User: Which surface of the target, an excisionase family DNA binding protein from Comamonas, does this 92-residue minibinder cover?

Target: MTTPTVNIVGASEILMVHPQTVRDLINAGKLPAAKVGSAYVLLTKHVLDYAEKAIMAQTADRIRTPRKPRSPKRIGKVGAPQVGVAH

Starting binder: SEEDREEFKEFVRDMGLLFNLIKYGVVTSKERVKELLRAIVKAFPEFDSYVLGQLKAFKRILEKMGEDKKEAVEAIDEIMEEVEERLKRRAQ

Folding the sequences together gives this model.
Amino acid sequence: MTTPTVNIVGASEILMVHPQTVRDLINAGKLPAAKVGSAYVLLTKHVLDYAEKAIMAQTADRIRTPRKPRSPKRIGKVGAPQVGVAH
Amino acid sequence: SEEDREEFKEFVRDMGLLFNLIKYGVVTSKERVKELLRAIVKAFPEFDSYVLGQLKAFKRILEKMGEDKKEAVEAIDEIMEEVEERLKRRAQ
């Protein structure tokens, strides 16, 4: 059963990131949270919404820009177009 | 290599994230699960052998959670079949 709120650690487990990344996301305004005393409290729904957006973006990037095979097997090939890959 | 270790960490994170979305009921339909799972698995074909074990473990957990996970389990089964066929062709 899903709890209605999570703390920093719980959010980090859902998002599969380090707890400091969760703090960074909160500070950047990317992940809603409230501070109650000295602790952050997040709505589980907001953490899941963020996670869904993240995987949707990663999936779209993979479809648009498939990973290249491990390495080219051709030595000495000249004039091959340069693949402009950025991350 | 260092690149292989970083790619494996990325693969594991993406699989775990998708599993959490299925577990918490955000991604539910068979077609959606297949789409997302296939995109991850196809991006890292070098991890096909590892992926089968991971999908078997996910399937067992989801089966115990209830009937609302039935479509996700079916999607996982179909992707496992795709991976198994790919591995068989490589072994020949």

Expert: It covers a largely helical, hydrophobic patch around target Ile14, Leu15, Leu48, Ala51 and Ile55, bordered by acidic Glu52 and basic Arg62 and Arg67. The binder uses its first two helices and their adjoining loops. All structures and binding effects discussed here are inferred by computation, not measured.

User: The first trial makes Leu17→Phe, Val26→Glu, Leu36→Tyr and Phe44→Tyr in the binder. What happens?

Expert: On the target, the original residues touch Leu15 and Ala51, Leu48 and Glu52, Thr59, and Arg67, respectively. The result is a large predicted loss, with no reliable pose. Crowding or repulsion from target Glu52 could contribute.

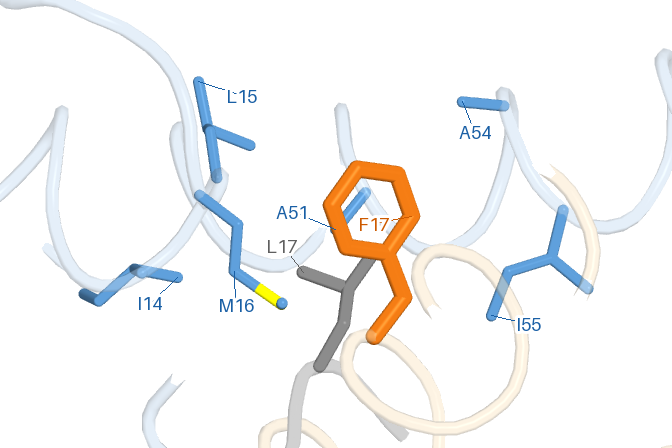
Leu17→Phe near target Leu15, Ala51 and Ile55, with the old side chain gray, the new one orange and target residues blue. The close-ups each come from a single predicted structure, whose polar contacts are dashed; the text counts only contacts that most of the models share.

User: What about Glu7→Lys, Asp14→Asn, Leu17→Val and Glu46→Gly?

Expert: The three acids form salt bridges with target Arg62 or Arg67, and the leucine meets target Leu15 and Ala51. This variant comes out behind in the prediction. Its placement is uncertain, but removing acids beside arginines plausibly hurts.

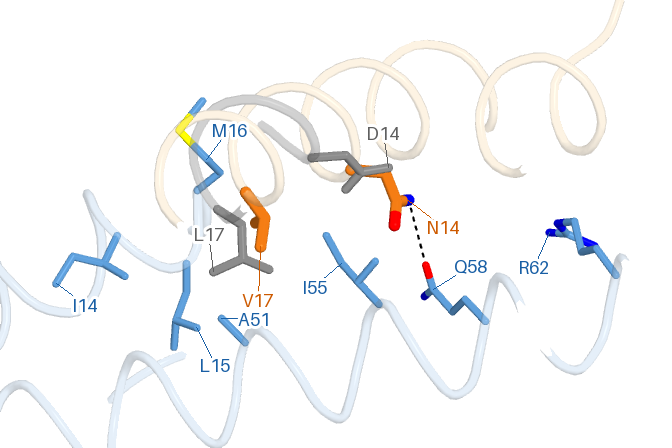
Leu17→Val and Asp14→Asn, with target Leu15, Ile55 and Arg62.

User: And Leu17→Val alone?

Expert: Replacing just that helix 1 leucine, which rests against target Leu15 and Ala51, brings a large predicted gain and becomes the current lead. Valine contacts target Leu15, Met16 and Ile55, so a shorter hydrophobic side chain may seat better. The previous loss evidently involves the accompanying mutations.

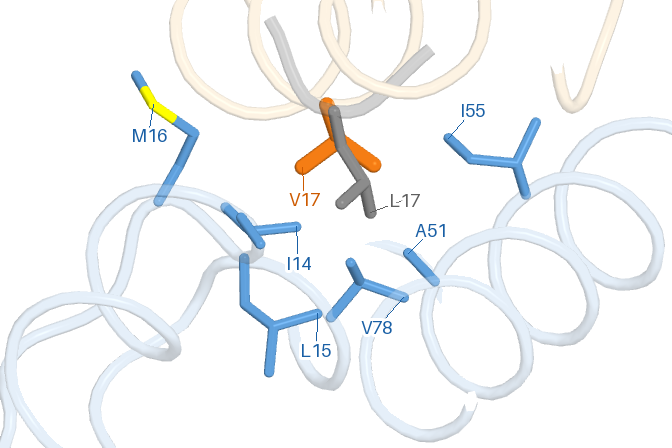
Leu17→Val amid target Leu15, Met16 and Ile55.

User: What does Arg13→Gln do?

Expert: The arginine, one helical turn away, lies against target Met16. Glutamine comes out ahead in the prediction and is carried forward. It touches the same methionine, so the contacts leave the gain unexplained.

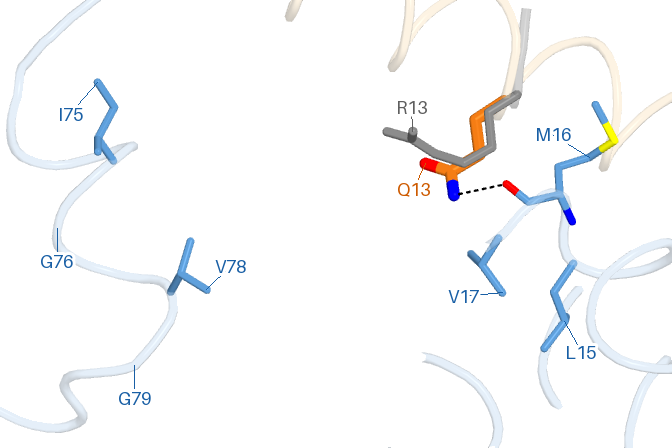
Arg13→Gln beside target Leu15, Met16 and Val17.

User: How do Glu7→Val, Glu10→Arg, Ala43→Lys and Glu46→Asp fare?

Expert: Binder Glu7 grazes target Arg70, Glu10 pairs with target Arg74, Ala43 meets target Arg62, and Glu46 has no steady partner. The predicted loss is large. No dependable pose emerges, though added positive charge may repel those arginines.

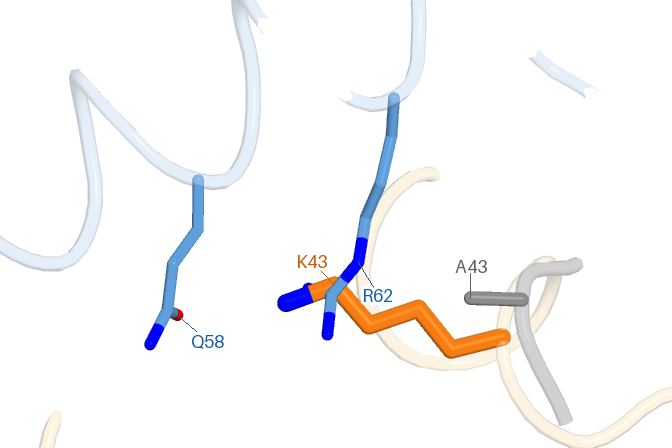
Ala43→Lys, overlaid on the earlier pose, near target Gln58 and Arg62.

User: What follows from Glu10→Met, Gln13→Arg and Ala43→Glu?

Expert: These positions contact target Arg74, Met16 and Arg62, respectively. The variant falls far behind in the prediction. The binder shifts, methionine finds no steady partner, and glutamate only brushes target Pro69. Arginine keeps target Met16 and hydrogen-bonds to target Gln58, but reversing the earlier favorable mutation probably adds to the cost.

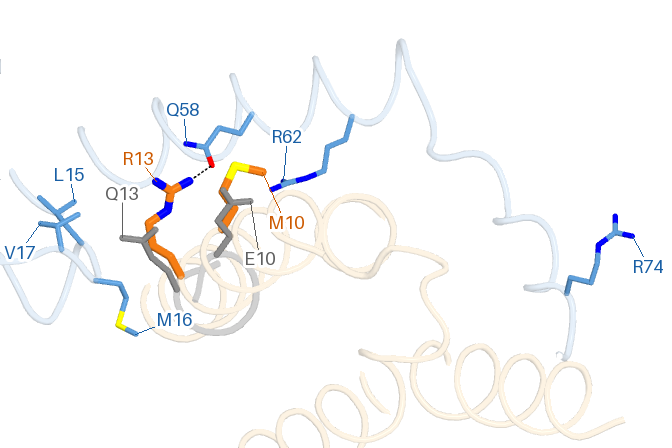
Gln13→Arg and Glu10→Met, with target Met16, Gln58 and Arg74.

User: And Val26→His, Phe44→Tyr and Tyr50→Asp?

Expert: In the binder's loops, valine touches target Leu48 and Glu52, and phenylalanine skims target Arg62; the helix 3 tyrosine has no stable contact. The prediction is essentially unchanged, so the current lead stays. Histidine hydrogen-bonds to target Asp49 and Glu52, and the new tyrosine leans on target Arg62. The pose shifts and loses contacts with target Ile55, perhaps offsetting those additions.

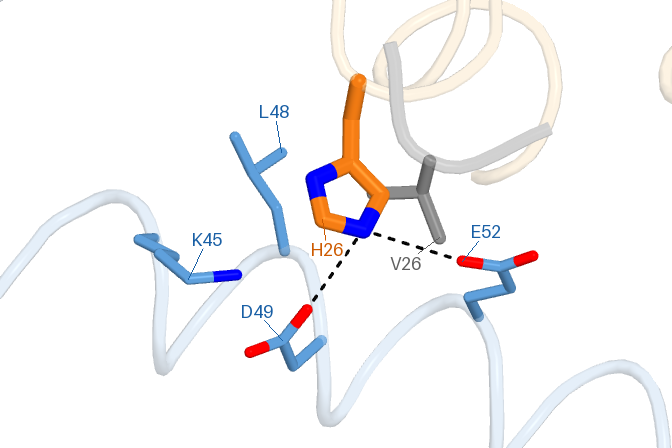
Val26→His beside target Leu48, Asp49 and Glu52.

User: What about Glu10→Leu, Gln13→Asp, Leu36→Met and Glu46→Asp?

Expert: The first two touch target Arg74 and Met16, the helix 2 leucine spans target Ile55, Met56 and Thr59, and binder Glu46 lacks a steady partner. A large predicted loss follows. In the shifted pose, the Arg74 salt bridge disappears and methionine reaches only target Met56; either could matter.

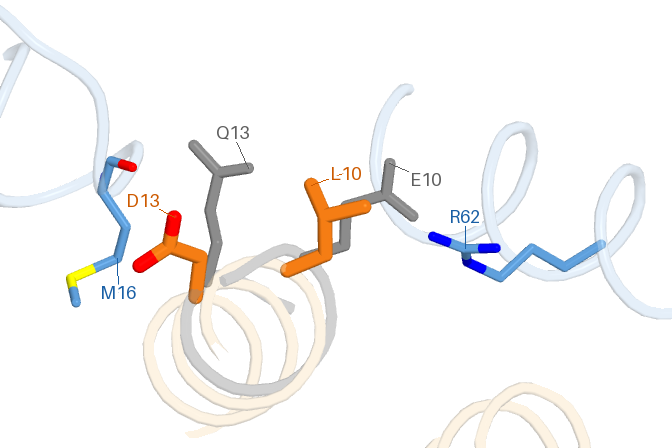
Gln13→Asp and Glu10→Leu near target Met16 and Arg62, with the old binder overlaid on the new pose.

User: How about Glu7→Tyr, Gln13→Met and Leu21→Trp?

Expert: The glutamate grazes target Arg70, the glutamine meets target Met16, and the leucine nestles against target Ala51, Glu52 and Ile55. This trial comes out far behind in the prediction. Tryptophan may be too bulky for that central spot, but without a trustworthy pose this is conjecture.

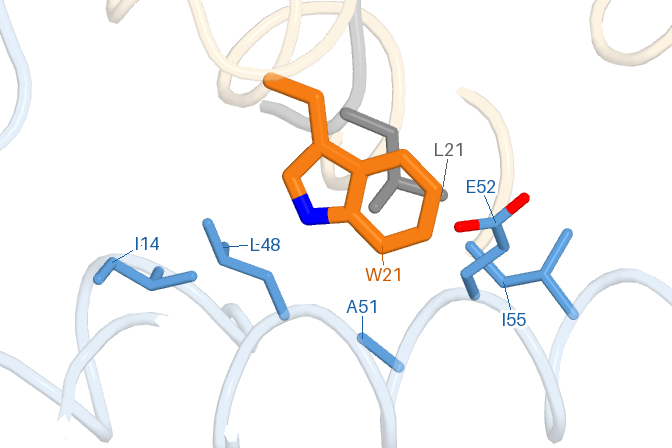
Leu21→Trp near target Ala51, Glu52 and Ile55.

User: And Leu21→Trp with Tyr24→Leu and Val26→Asn?

Expert: Beside that same leucine, tyrosine covers target Thr2, Ile14 and Leu48, and valine meets target Leu48 and Glu52. The prediction shows a large loss. Tryptophan keeps the leucine's partners, but the binder moves, Leu24 hardly reaches target Ile14, and Asn26 misses target Glu52. The large ring may displace its neighbors.

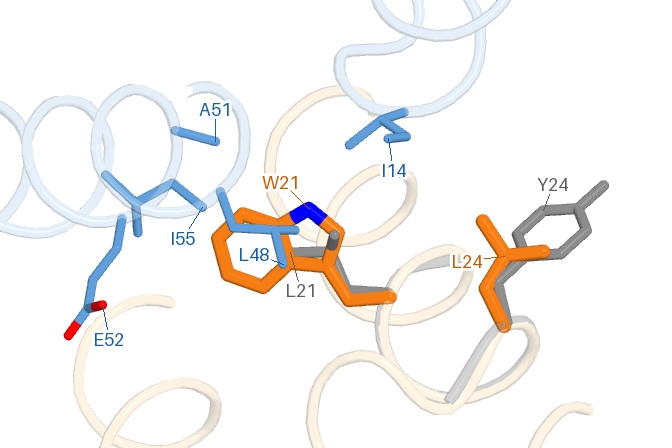
Leu21→Trp and Tyr24→Leu near target Ile14, Leu48 and Ile55, with the old binder overlaid on the new pose.

User: What happens with Asp14→Leu, Tyr24→Leu and Val26→His?

Expert: The aspartate hydrogen-bonds to target Gln58 and pairs with target Arg62; the other two sit as just described. This set earns a predicted gain and becomes the current lead. The pose shifts, placing binder Leu14 on target Ile55 and binder Leu24 on target Ile14. Histidine hydrogen-bonds to target Asp49 and Glu52, while binder Glu7 picks up the arginine. Hydrophobic packing and polar bonds may cooperate, though no mutation is isolated.

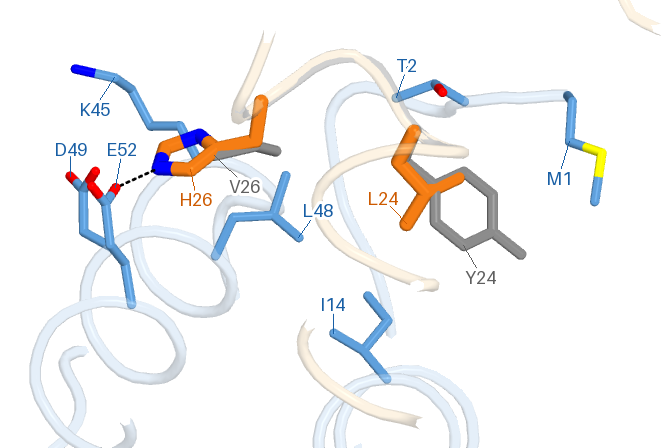
Val26→His and Tyr24→Leu near target Ile14, Asp49 and Glu52, with the old binder overlaid on the new pose.

User: What about Gln13→Ala, Leu14→Arg and Ala39→Leu?

Expert: Glutamine now hydrogen-bonds to the backbone of target Leu15 and Met16, leucine touches target Ile55, and alanine meets target Met56 and Thr59. The combination gives a predicted loss. The pose shifts, arginine bonds to target Thr59, and binder position 39 keeps its partners. Alanine's side chain cannot replace glutamine's hydrogen bonds, a plausible cost.

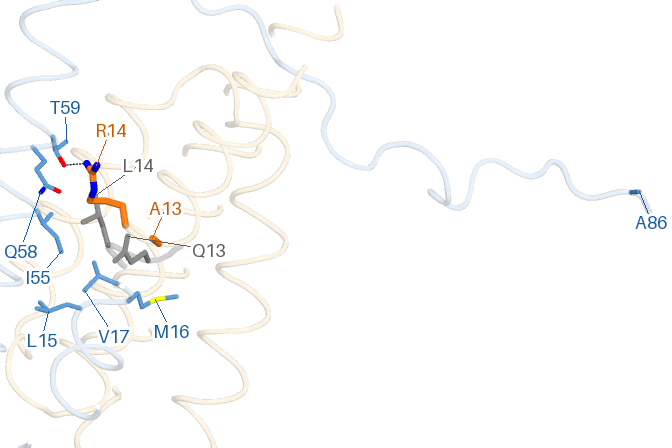
Leu14→Arg and Gln13→Ala, with target Met16, Ile55 and Thr59.

User: How do Glu7→Asp, Leu18→Ala, Lys42→Leu and Phe44→Tyr fare?

Expert: Glutamate and phenylalanine both engage target Arg62, while leucine and lysine only brush target Ile55 and Ile63, respectively. The variant comes out ahead in the prediction, and all four mutations carry forward. Aspartate bridges both target Arg62 and Arg67, while the others keep similar contacts. That extra pairing may help, but the credit belongs to the set.

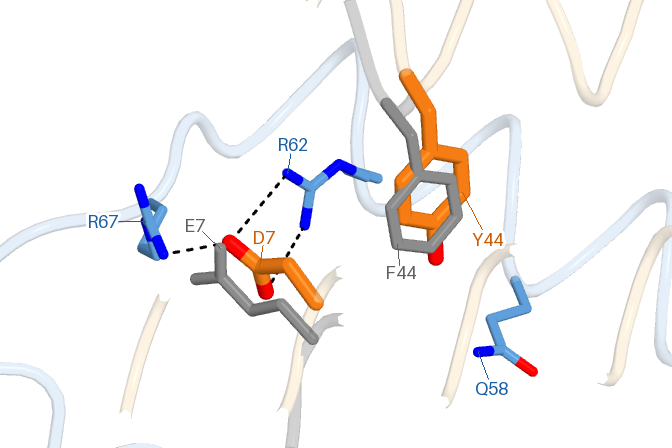
Glu7→Asp and Phe44→Tyr beside target Arg62 and Arg67.

User: And Leu42→Asn?

Expert: This helix 2 leucine just reaches target Ile63. The prediction stays about level, and the current lead keeps leucine. Asparagine makes no lasting contact, suggesting that this marginal touch matters little.

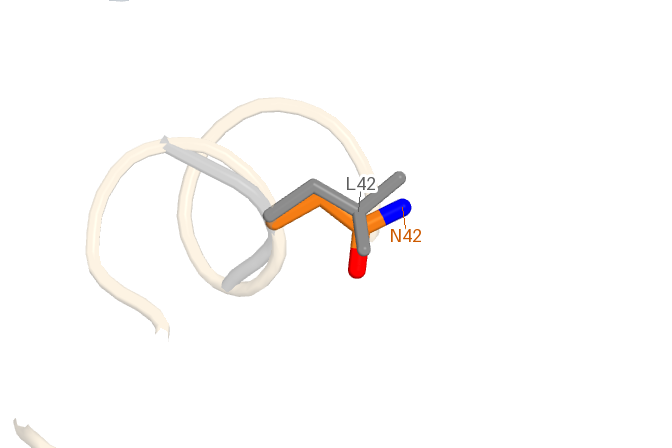
Leu42→Asn, with the old binder overlaid on the new pose and no target residue close enough to draw.

User: What do Leu14→Val, Val17→His, His26→Arg and Glu46→Gln do?

Expert: Leucine now rests on target Gln58, valine on target Leu15, Met16 and Ile55, and histidine on target Leu48, Asp49 and Glu52; glutamate pairs with target Arg62. A large predicted loss results, without a credible pose. Putting a bigger, polar ring in valine's hydrophobic site is one possible cause.

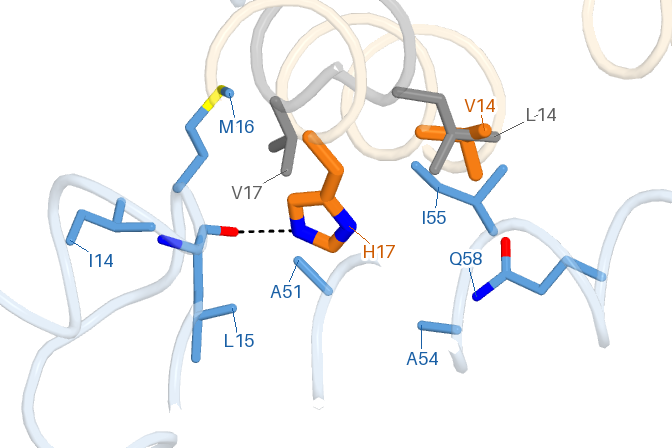
Val17→His and Leu14→Val near target Leu15, Ile55 and Gln58.

User: What about Ala43→Asn?

Expert: This helix 2 alanine tucks against target Thr59, Arg62 and Ile63, with a backbone hydrogen bond to that arginine. Asparagine comes out behind in the prediction. It retains the bond and the Ile63 contact but loses the other packing, suggesting that a small side chain fits better.

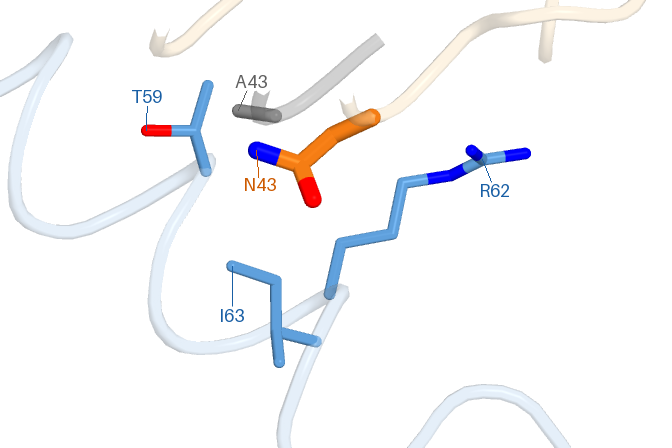
Ala43→Asn among target Thr59, Arg62 and Ile63.

User: Which design is best overall?

Expert: The current lead, far ahead of the start in the prediction. It carries Glu7→Asp, Arg13→Gln, Asp14→Leu, Leu17→Val, Leu18→Ala, Tyr24→Leu, Val26→His, Lys42→Leu and Phe44→Tyr, and its interface is confidently modelled.

Final binder: SEEDREDFKEFVQLMGVAFNLIKLGHVTSKERVKELLRAIVLAYPEFDSYVLGQLKAFKRILEKMGEDKKEAVEAIDEIMEEVEERLKRRAQ

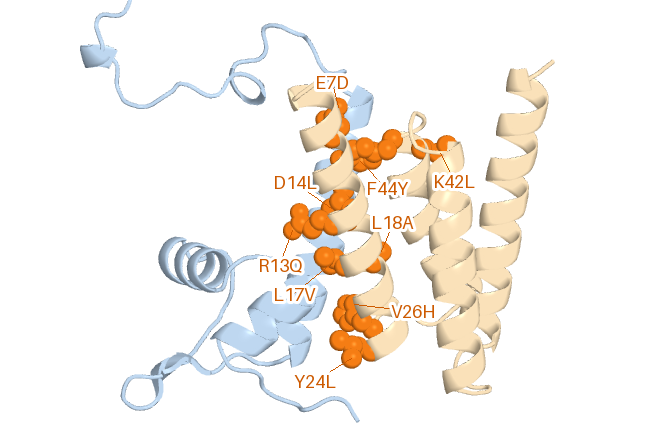
The final complex, with the target pale blue, the binder pale orange and side chains that differ from the start as orange spheres.

User: What does this target want from a binder?

Expert: The predictions favor compact nonpolar side chains at the center: binder Val17, Leu21, Leu36 and Ile40 over target Leu15, Leu48, Ala51 and Ile55, with small binder Ala43 against target Thr59 and Ile63. Around them, binder Gln13 and Asn20 hydrogen-bond to the target backbone, binder His26 bonds to target Asp49 and Glu52, and acids at binder positions 3, 4, 7 and 46 meet the target's arginines.

Single mutations support binder Val17, Gln13 and Ala43; the rest relies on combinations and modelled contacts. With that caution, the predictions favor avoiding large rings at binder positions 17 and 21, larger polar residues at 43, and positive charge facing the target's arginines.